A lysine at the end of a target helix, where the chain turns into a loop, is the most distinctive feature of this site. Its long, positively charged side chain invites acidic partners, while the surface beside it offers greasier ground. The target is a ribbon-helix-helix domain-containing protein from Alphaproteobacteria, and the sequence shown may be only one domain of it. The binder is a nanobody of 124 residues. Its structures, and the verdicts on which candidate binds better, were all computed; nobody measured an affinity.

Target sequence: MTETPVHSNSSITKRSIYISGHRTSISLETAFWIKLKEICTDKGVSINECITQIDNRRIHKSEPNLSSAIRVFILNYIQKNNLSK
Starting binder sequence: QVQLQESGGGLVQAGGSLKLSCTASGLTSSIAAMGWFRQIARKKREFVASIGIRNGRTNYLDSVKGRFIISRDDAKNTLYLQMNSLKPEDTAVYYCAADEFFFPITKPSDDNYWGQGTQVTVSS

This is the structural model for those sequences.
Amino acid sequence: MTETPVHSNSSITKRSIYISGHRTSISLETAFWIKLKEICTDKGVSINECITQIDNRRIHKSEPNLSSAIRVFILNYIQKNNLSK
Amino acid sequence: QVQLQESGGGLVQAGGSLKLSCTASGLTSSIAAMGWFRQIARKKREFVASIGIRNGRTNYLDSVKGRFIISRDDAKNTLYLQMNSLKPEDTAVYYCAADEFFFPITKPSDDNYWGQGTQVTVSS
């Protein structure tokens, strides 16, 4: 048996990213980070650009936390794709 | 949710021009990008051009750069493709597409909104 868990899907990692001309920090569970990367790859968009677009879209939303906005975006994305199947 | 309707296709001689239109209706406030794809029978849809709704940035297939111009009229929720210097190789069904989540649109995807298509035929 070979088990090499470095991070669980629920482990939170803080990441520094550059968006909108400044650095900011996001904290995401590994499962959300992996899914975000998959979505970005499928759409041909870099992860910094993807997060920038999520950040720009929430200006008129009730979501003040960027990490929370990313999680909600992923949920909405997955839900739309499931409905279209 | 979002409905897309293309128009403006037809038959044109090589070297000629056509202008395609795509009107969006329904829940259009959430659209991040729009674009044009084209399809020759039994082939996959090929990216032609896209435009970001908020930033106006445009992307083009290399073979149409300088000949095709994508634009949008915000007041009419209408996307345009001005096609100049048309070649027989441009013959295809042209589809309008919208992406709710991202720009640019450079890959066809089942999660995009699609119009029904309009035929463009360029005779030699």
């Amino acid at each position: 048996m070979t088990e090499t868990p470095v991070h669980s899907n629920s482990s939170i990692t803080k990441r520094s990213i550059y968006i909108s001309g400044h650095r900011t920090s996001i904290s995401l569970e590994t499962a959300f980070w992996i899914k975000l990367k998959e979505i970005c790859t499928d759409k041909g968009v870099s992860i910094n650009e993807c997060i920038t677009q999520i950040d720009n879209r929430r200006i008129h939303k009730s979501e003040p936390n960027l990490s929370s906005a990313i999680r909600v975006f992923i949920l909405n994305y997955i839900q739309k794709n499931n409905l279209s199947k | 949710q979002v409905q897309l309707q293309e128009s403006g296709g037809g038959l044109v001689q090589a070297g000629g021009s056509l202008k395609l239109s795509c009107t969006a209706s329904g829940l259009t406030s959430s659209i991040a990008a729009m674009g044009w794809f084209r399809q020759i029978a039994r082939k996959k849809r090929e990216f032609v051009a896209s435009i970001g709704i908020r930033n106006g940035r445009t992307n083009y297939l290399d073979s149409v750069k300088g000949r095709f111009i994508i634009s949008r009229d915000d007041a009419k929720n209408t996307l345009y493709l001005q096609m100049n210097s048309l070649k027989p190789e441009d013959t295809a069904v042209y589809y309008c597409a919208a992406d709710e989540f991202f720009f640019p649109i450079t890959k066809p995807s089942d999660d995009n909104y699609w119009g029904q298509g309009t035929q463009v035929t360029v005779s030699s």

Residues are numbered sequentially along each chain shown, not by an antibody scheme. The lysine is target Lys43. In the starting model, binder Asp99 and Asp111 formed salt bridges with it and binder Asn112 hydrogen-bonded to it. Glu100 paired with target Lys80. Phe101 lay against target Phe73, Tyr77 and Lys80, and Phe102 against Ile39, Lys43, Cys50 and Phe73. All these binder residues belong to the third CDR loop. From the second, Arg54 hydrogen-bonded to the backbone of target Asn56. This design was the first running best.

The first candidate carried two mutations in the third loop: tyrosine in place of Asp99 and tyrosine in place of Phe103. Asp99 held its salt bridge with target Lys43, while Phe103 touched target Gln53 and hydrogen-bonded to it through its own backbone. Put simply, the two tyrosines were predicted to make this binder stick to the target less tightly, and the running best stayed. The model could not place either tyrosine with confidence. A likely reason is charge: tyrosine cannot replace aspartate's salt bridge to a lysine.

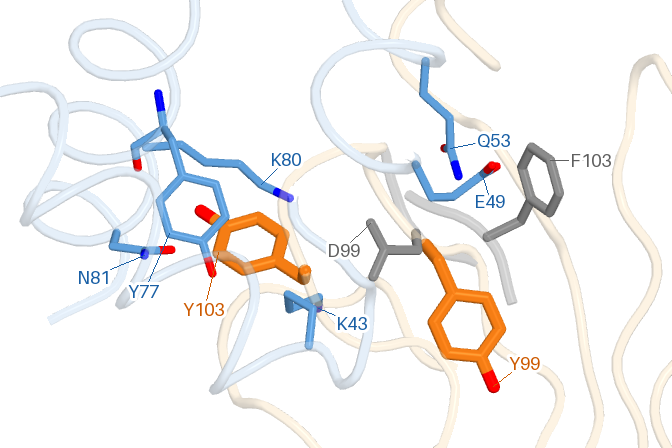
Tyrosine in place of Asp99 and Phe103, laid onto the earlier pose, with the old side chains gray, the new ones orange and target residues including Lys43, Gln53 and Tyr77 blue. Dashes in these pictures mark polar contacts in a single prediction; some don't hold up in repeat predictions, and the text doesn't count them.

The next candidate combined glutamate in place of Asp99, tryptophan in place of Phe101 and glutamate in place of Phe103. The old residues offered, in turn, the Lys43 salt bridge, an aromatic face against target Phe73, Tyr77 and Lys80, and contact with Gln53. In the presence of all three mutations, predicted binding to the target appeared enhanced, so this candidate became the running best. Glu99 kept the salt bridge and also lay along Lys43. Trp101 kept its backbone hydrogen bond to target Arg57 and reached Asn76 as well; Glu103 kept only the backbone hydrogen bond to Gln53. The larger aromatic surface of tryptophan may have helped, but the three mutations were not separated.

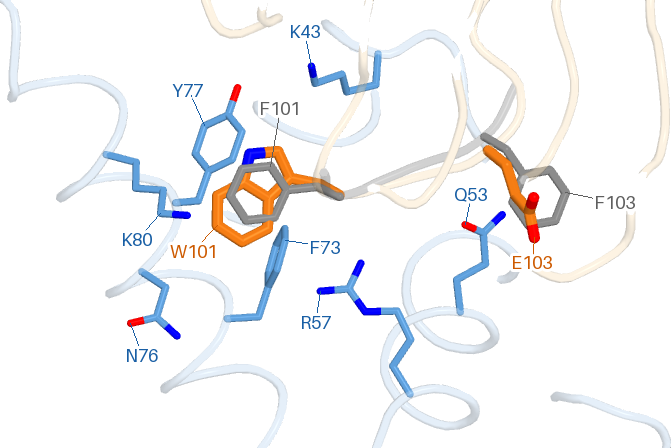
Tryptophan in place of Phe101 and glutamate in place of Phe103, beside target residues including Gln53, Arg57, Phe73 and Asn76.

Then came leucine in place of Glu100 together with serine in place of Trp101. Glu100 formed a salt bridge with target Lys80, and Trp101 covered Phe73, Asn76, Tyr77 and Lys80. Predicted binding to the target under this pair was severely impaired, and the running best was kept. Neither new side chain had a trustworthy position. The pair probably cost the loop both a negative charge and a broad aromatic surface, though the model cannot say which mattered more.

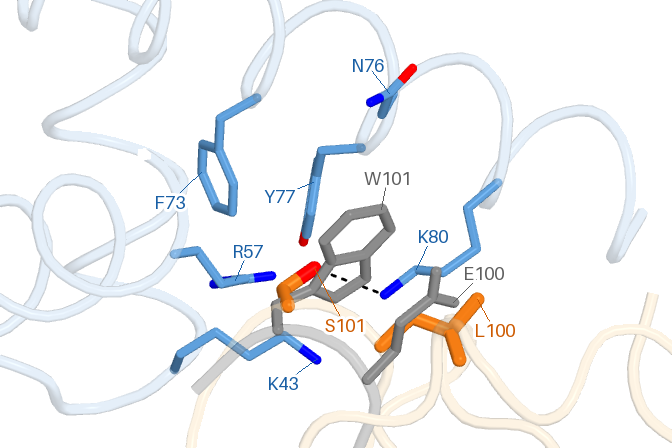
Leucine in place of Glu100 and serine in place of Trp101, near target Phe73, Asn76, Tyr77 and Lys80.

Another candidate had leucine in place of Arg54, tyrosine in place of Phe102 and isoleucine in place of Glu103. By now Arg54 made no lasting contact with the target. Phe102 sat against target Lys43, Cys50, Gln53, Ile54 and Phe73, and Glu103 held Gln53 through its backbone. The binder bearing these three mutations was predicted to stick to the target far worse than the running best, which remained in place. The new contacts could not be read reliably. Tyrosine's hydroxyl may suit the largely nonpolar surroundings of position 102 poorly, but the other two mutations could also be to blame.

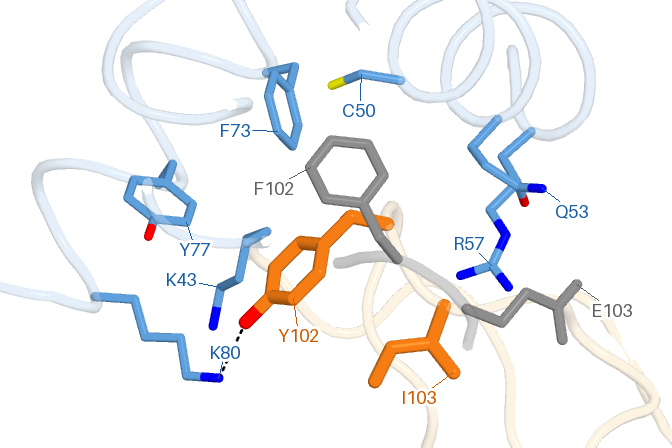
Tyrosine in place of Phe102 and isoleucine in place of Glu103, with target residues including Cys50, Gln53 and Phe73.

A single mutation followed: glycine in place of Arg54, in the second CDR loop, where the arginine still lacked a steady partner. Put simply, this glycine was predicted to make the binder stick to the target more tightly, and it was carried forward in a new running best. Gly54 touched nothing on the target either. Elsewhere, Glu103 came near target Glu49, a meeting of like charges, and Phe102 lost its contact with Lys43. These changes do not explain the gain.

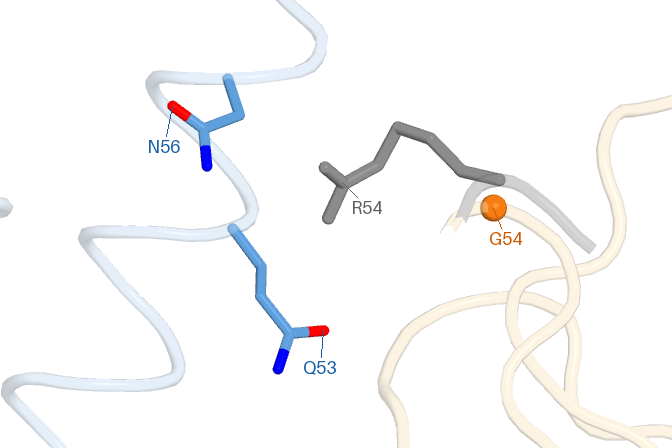
Glycine in place of Arg54, with target Gln53 and Asn56 nearby.

The next pair was phenylalanine in place of Trp101 and phenylalanine in place of Glu103. Trp101 spread over target Phe73, Asn76, Tyr77 and Lys80; Glu103 hydrogen-bonded to Gln53 through its backbone, with its charge close to Glu49. In the presence of the two phenylalanines, predicted binding to the target appeared greatly diminished, and the running best stood. Both backbone hydrogen bonds survived, and Phe103 gained contact with Gln53, but Phe101 no longer reached Asn76 or Lys80. The smaller ring at 101 may therefore have cost useful surface, although the mutations were tested together.

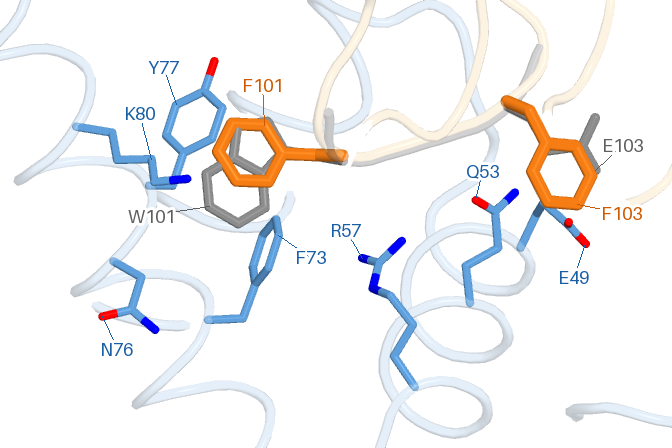
Phenylalanine in place of Trp101 and Glu103, near target Glu49, Gln53, Phe73, Asn76 and Lys80.

Position 103 was then changed alone, with leucine in place of Glu103. The glutamate's one favorable contact was its backbone hydrogen bond to target Gln53, and its side chain lay near the like-charged Glu49. Predicted binding to the target under this mutation was strongly impaired, so it was not adopted. Leu103 could not be positioned with confidence. The earlier contacts do not account for so large a loss, since the side chain had no favorable partner to give up.

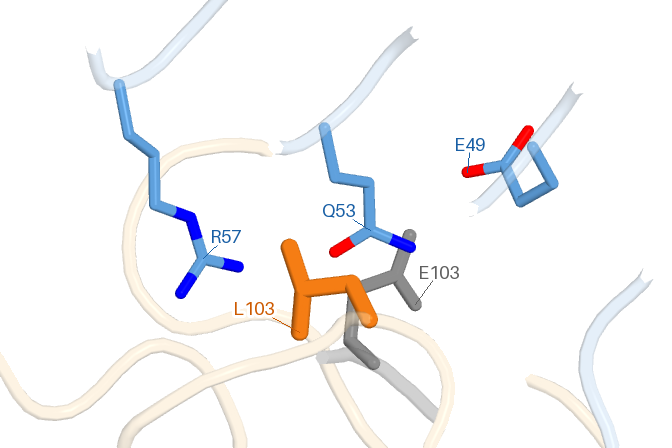
Leucine in place of Glu103, with target Glu49, Gln53 and Arg57.

Next, tryptophan took the place of Phe102 and isoleucine the place of Ser109. Phe102 rested on target Cys50, Gln53, Ile54 and Phe73, while Ser109 only grazed Lys43. The binder bearing both mutations was predicted to stick to the target much worse than the running best, which was retained. No dependable contacts emerged for either residue. Tryptophan may simply be too large for the space that phenylalanine filled, though isoleucine's share in the loss is unknown.

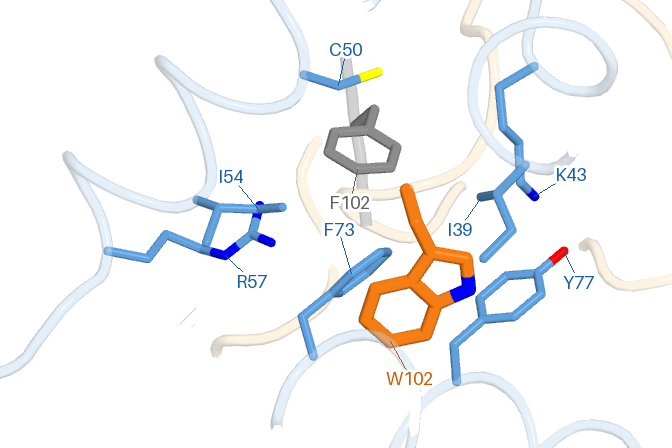
Tryptophan in place of Phe102, laid onto the earlier pose, among target Ile39, Cys50, Ile54 and Phe73.

Another single mutation put isoleucine in place of Asp111. This aspartate, late in the third loop, formed a salt bridge with target Lys43 and both touched and hydrogen-bonded to Tyr77. Put simply, isoleucine here was predicted to make the binder stick to the target far less tightly, and the running best did not change. The new side chain's placement was uncertain. Isoleucine has neither the charge to pair with lysine nor a polar group to hydrogen-bond with tyrosine, which probably explains the loss.

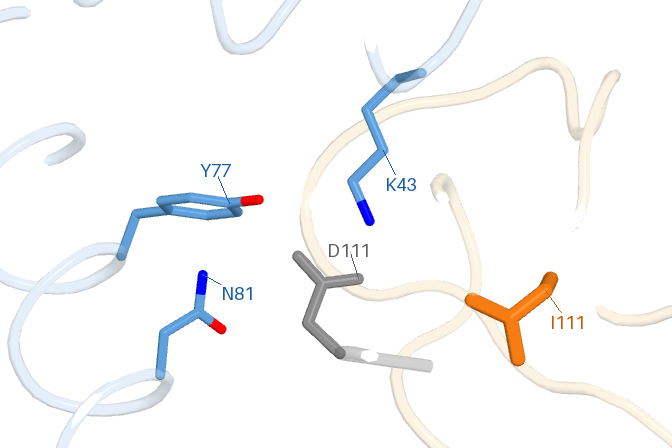
Isoleucine in place of Asp111, laid onto the earlier pose, near target Lys43, Tyr77 and Asn81.

The following candidate placed aspartate at Glu99 and asparagine at Asp111. Both old residues formed salt bridges with target Lys43, and Asp111 also engaged Tyr77. In the presence of this pair, predicted binding to the target appeared sharply diminished, and neither mutation was kept. The model gave no firm placement for them. Asparagine is polar but uncharged, so losing one of the two negative charges facing Lys43 is a plausible cause; the shorter acid at 99 may also have contributed.

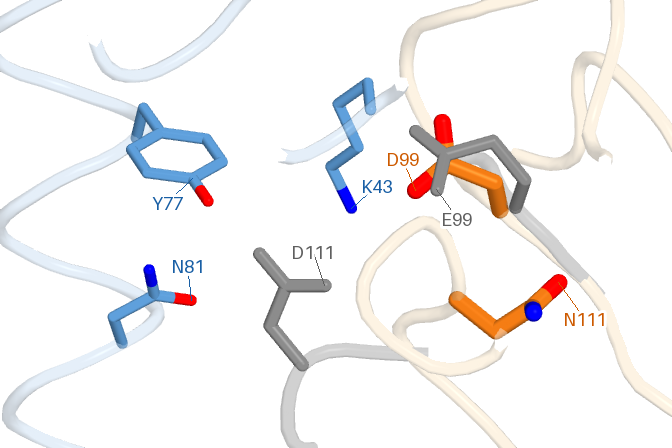
Aspartate in place of Glu99 and asparagine in place of Asp111, laid onto the earlier pose, around target Lys43 and Tyr77.

Three mutations came next: valine in place of Trp101, tyrosine in place of Lys107 and tyrosine in place of Asp111. Trp101 covered target Phe73, Asn76, Tyr77 and Lys80. The side chain of Lys107 hydrogen-bonded to the backbone of Thr41 and lay near Lys43 and Gly44, while Asp111 paired with Lys43. Predicted binding to the target under the trio was heavily impaired, and the running best continued unchanged. None of the three could be placed reliably. Losing the acid at 111 offers one likely reason, but the trio does not isolate it.

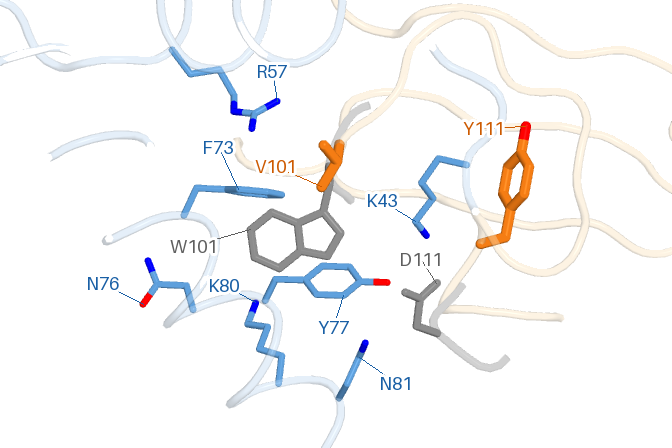
Valine in place of Trp101 and tyrosine in place of Asp111, laid onto the earlier pose, with target residues including Lys43, Phe73 and Tyr77.

A further candidate paired tyrosine in place of Phe102 with methionine in place of Tyr113. Phe102 still lay against target Cys50, Gln53, Ile54 and Phe73; Tyr113 made only marginal contact with Lys80. The binder bearing this pair was predicted to stick to the target far worse than the running best, so the pair was dropped. Its new contacts remained unclear. An added hydroxyl among mostly nonpolar neighbors may again be the problem, with the effect of methionine unresolved.

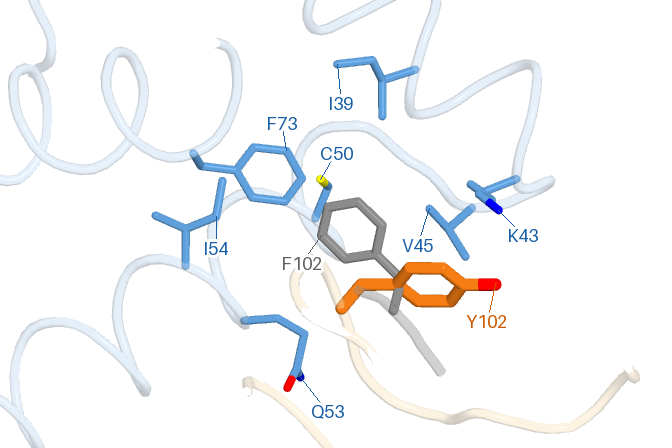
Tyrosine in place of Phe102, facing target Ile39, Cys50, Gln53, Ile54 and Phe73.

Valine in place of Ala32, in the first CDR loop, was then joined to leucine in place of Ile105 in the third. Neither old residue had a steady contact with the target. Put simply, the two mutations were predicted to make this binder stick to the target more tightly, and both entered a new running best. Val32 just reached target Arg57, and Leu105 still touched nothing. Trp101 gained contact with Lys43, Phe102 regained Ile39, and Glu103 no longer sat close to Glu49. The wider aromatic contact may have helped, but how these mutations produced it is unclear.

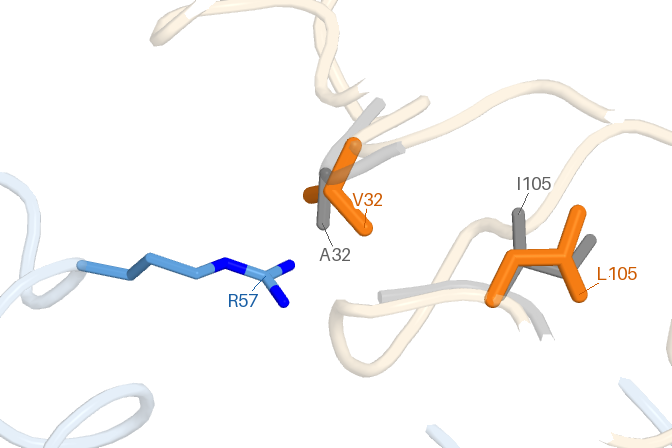
Valine in place of Ala32 and leucine in place of Ile105, with target Arg57.

The next trio was tyrosine in place of Glu103, serine in place of Pro104 and leucine in place of Asp111. Glu103 kept its backbone hydrogen bond to target Gln53, and Pro104 brushed Lys43 and Val45. Asp111 paired with Lys43 and hydrogen-bonded to Tyr77, despite lying near the like-charged Asp42. In the presence of the trio, predicted binding to the target appeared greatly diminished, and the running best held. The new side chains had no reliable positions. Leucine cannot pair with Lys43, which probably contributed.

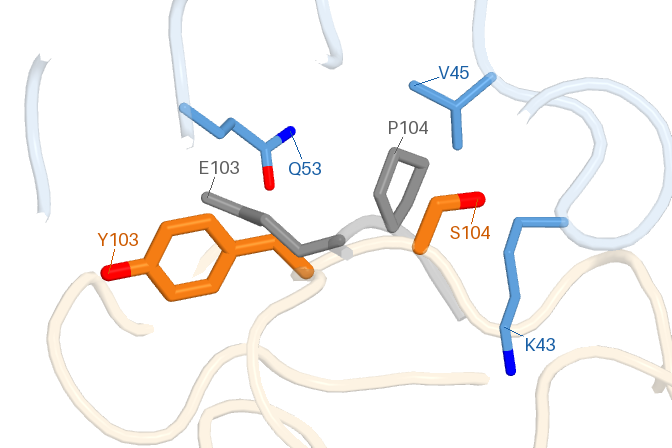
Tyrosine in place of Glu103 and serine in place of Pro104, laid onto the earlier pose, near target Lys43, Val45 and Gln53.

Another candidate put glutamine in place of Glu100 and glycine in place of Phe102. Glu100 formed its salt bridge with target Lys80, and Phe102 filled the area around Ile39, Cys50, Gln53, Ile54 and Phe73. Predicted binding to the target under this pair was profoundly impaired, leaving the running best as it was. Neither replacement could be located confidently. Glycine has no side chain with which to cover that surface, a likely reason for at least part of the loss.

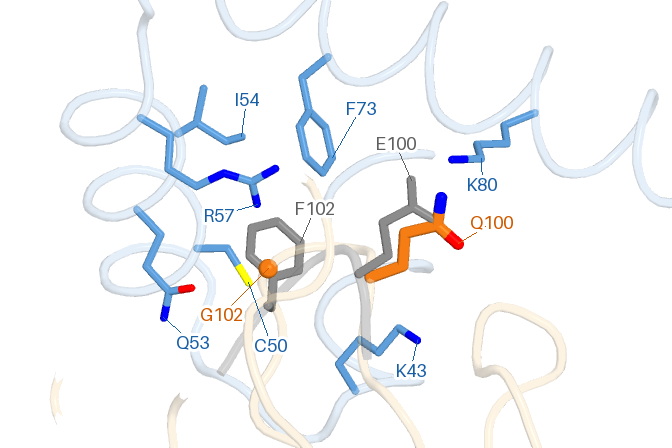
Glutamine in place of Glu100 and glycine in place of Phe102, laid onto the earlier pose, among target residues including Cys50, Phe73 and Lys80.

Leucine in place of Phe102 was next combined with phenylalanine in place of Glu103. Phe102 had the same nonpolar neighbors as before, and Glu103 the same backbone hydrogen bond to target Gln53. The binder bearing this pair was predicted to stick to the target about as well as the running best, and was not carried forward. Leu102 gave up Ile39 and Ile54 but touched Lys43 and Val45, while keeping Cys50, Gln53 and Phe73. Phe103 retained the hydrogen bond and added side-chain contact with Gln53. The gains and losses in nonpolar contact may have roughly balanced.

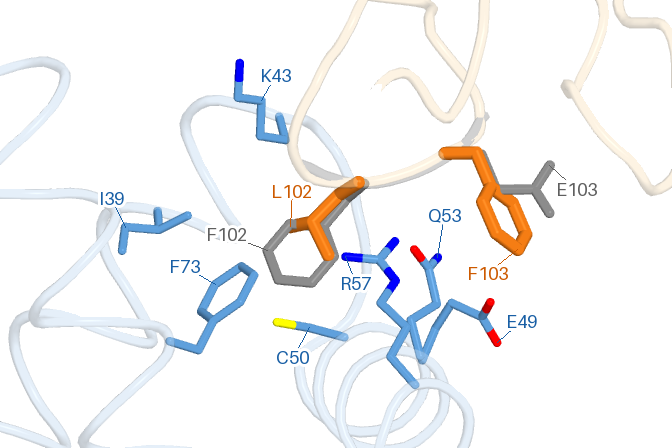
Leucine in place of Phe102 and phenylalanine in place of Glu103, with target Ile39, Cys50, Gln53 and Phe73.

The overall best was therefore the candidate that added Val32 and Leu105 to Gly54, Glu99, Trp101 and Glu103. It was predicted to bind far better than the starting design.

Final binder sequence: QVQLQESGGGLVQAGGSLKLSCTASGLTSSIVAMGWFRQIARKKREFVASIGIGNGRTNYLDSVKGRFIISRDDAKNTLYLQMNSLKPEDTAVYYCAAEEWFEPLTKPSDDNYWGQGTQVTVSS

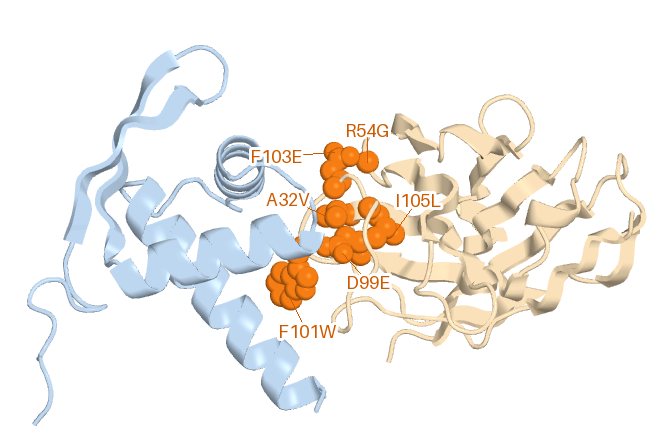
The whole final complex, with the target pale blue, the binder pale orange and the side chains that differ from the start shown as orange spheres.

What this target appears to want is a third loop that pairs acids with its lysines and lays nonpolar side chains between them. At binder position 111, the predictions favored aspartate, facing target Lys43 and Tyr77: isoleucine alone was enough for a large predicted loss, and every other uncharged replacement tried there also came with one. An acid at 99 supports the same lysine. Glutamate appeared in the best design, but its advantage over aspartate was never isolated. Glutamate at 100 suits Lys80, although leucine and glutamine were tested there only alongside other mutations.

At 101, the predictions favored the broad aromatic surface of tryptophan against Phe73, Asn76, Tyr77 and Lys80; smaller replacements fared badly, always in company. Position 102 needs a nonpolar side chain of moderate size. Phenylalanine served well and leucine was tolerated in one pair, while candidates with tyrosine, tryptophan or glycine fell far behind. Position 103 is harder to read: glutamate worked, leucine alone did not, and phenylalanine's result depended on its companions. Away from the main contacts, glycine at 54 was favored on its own, and valine at 32 with leucine at 105 only as a pair. The main things to avoid are removing the acid at 111 and, more tentatively, shrinking 101 or placing a polar or oversized ring at 102.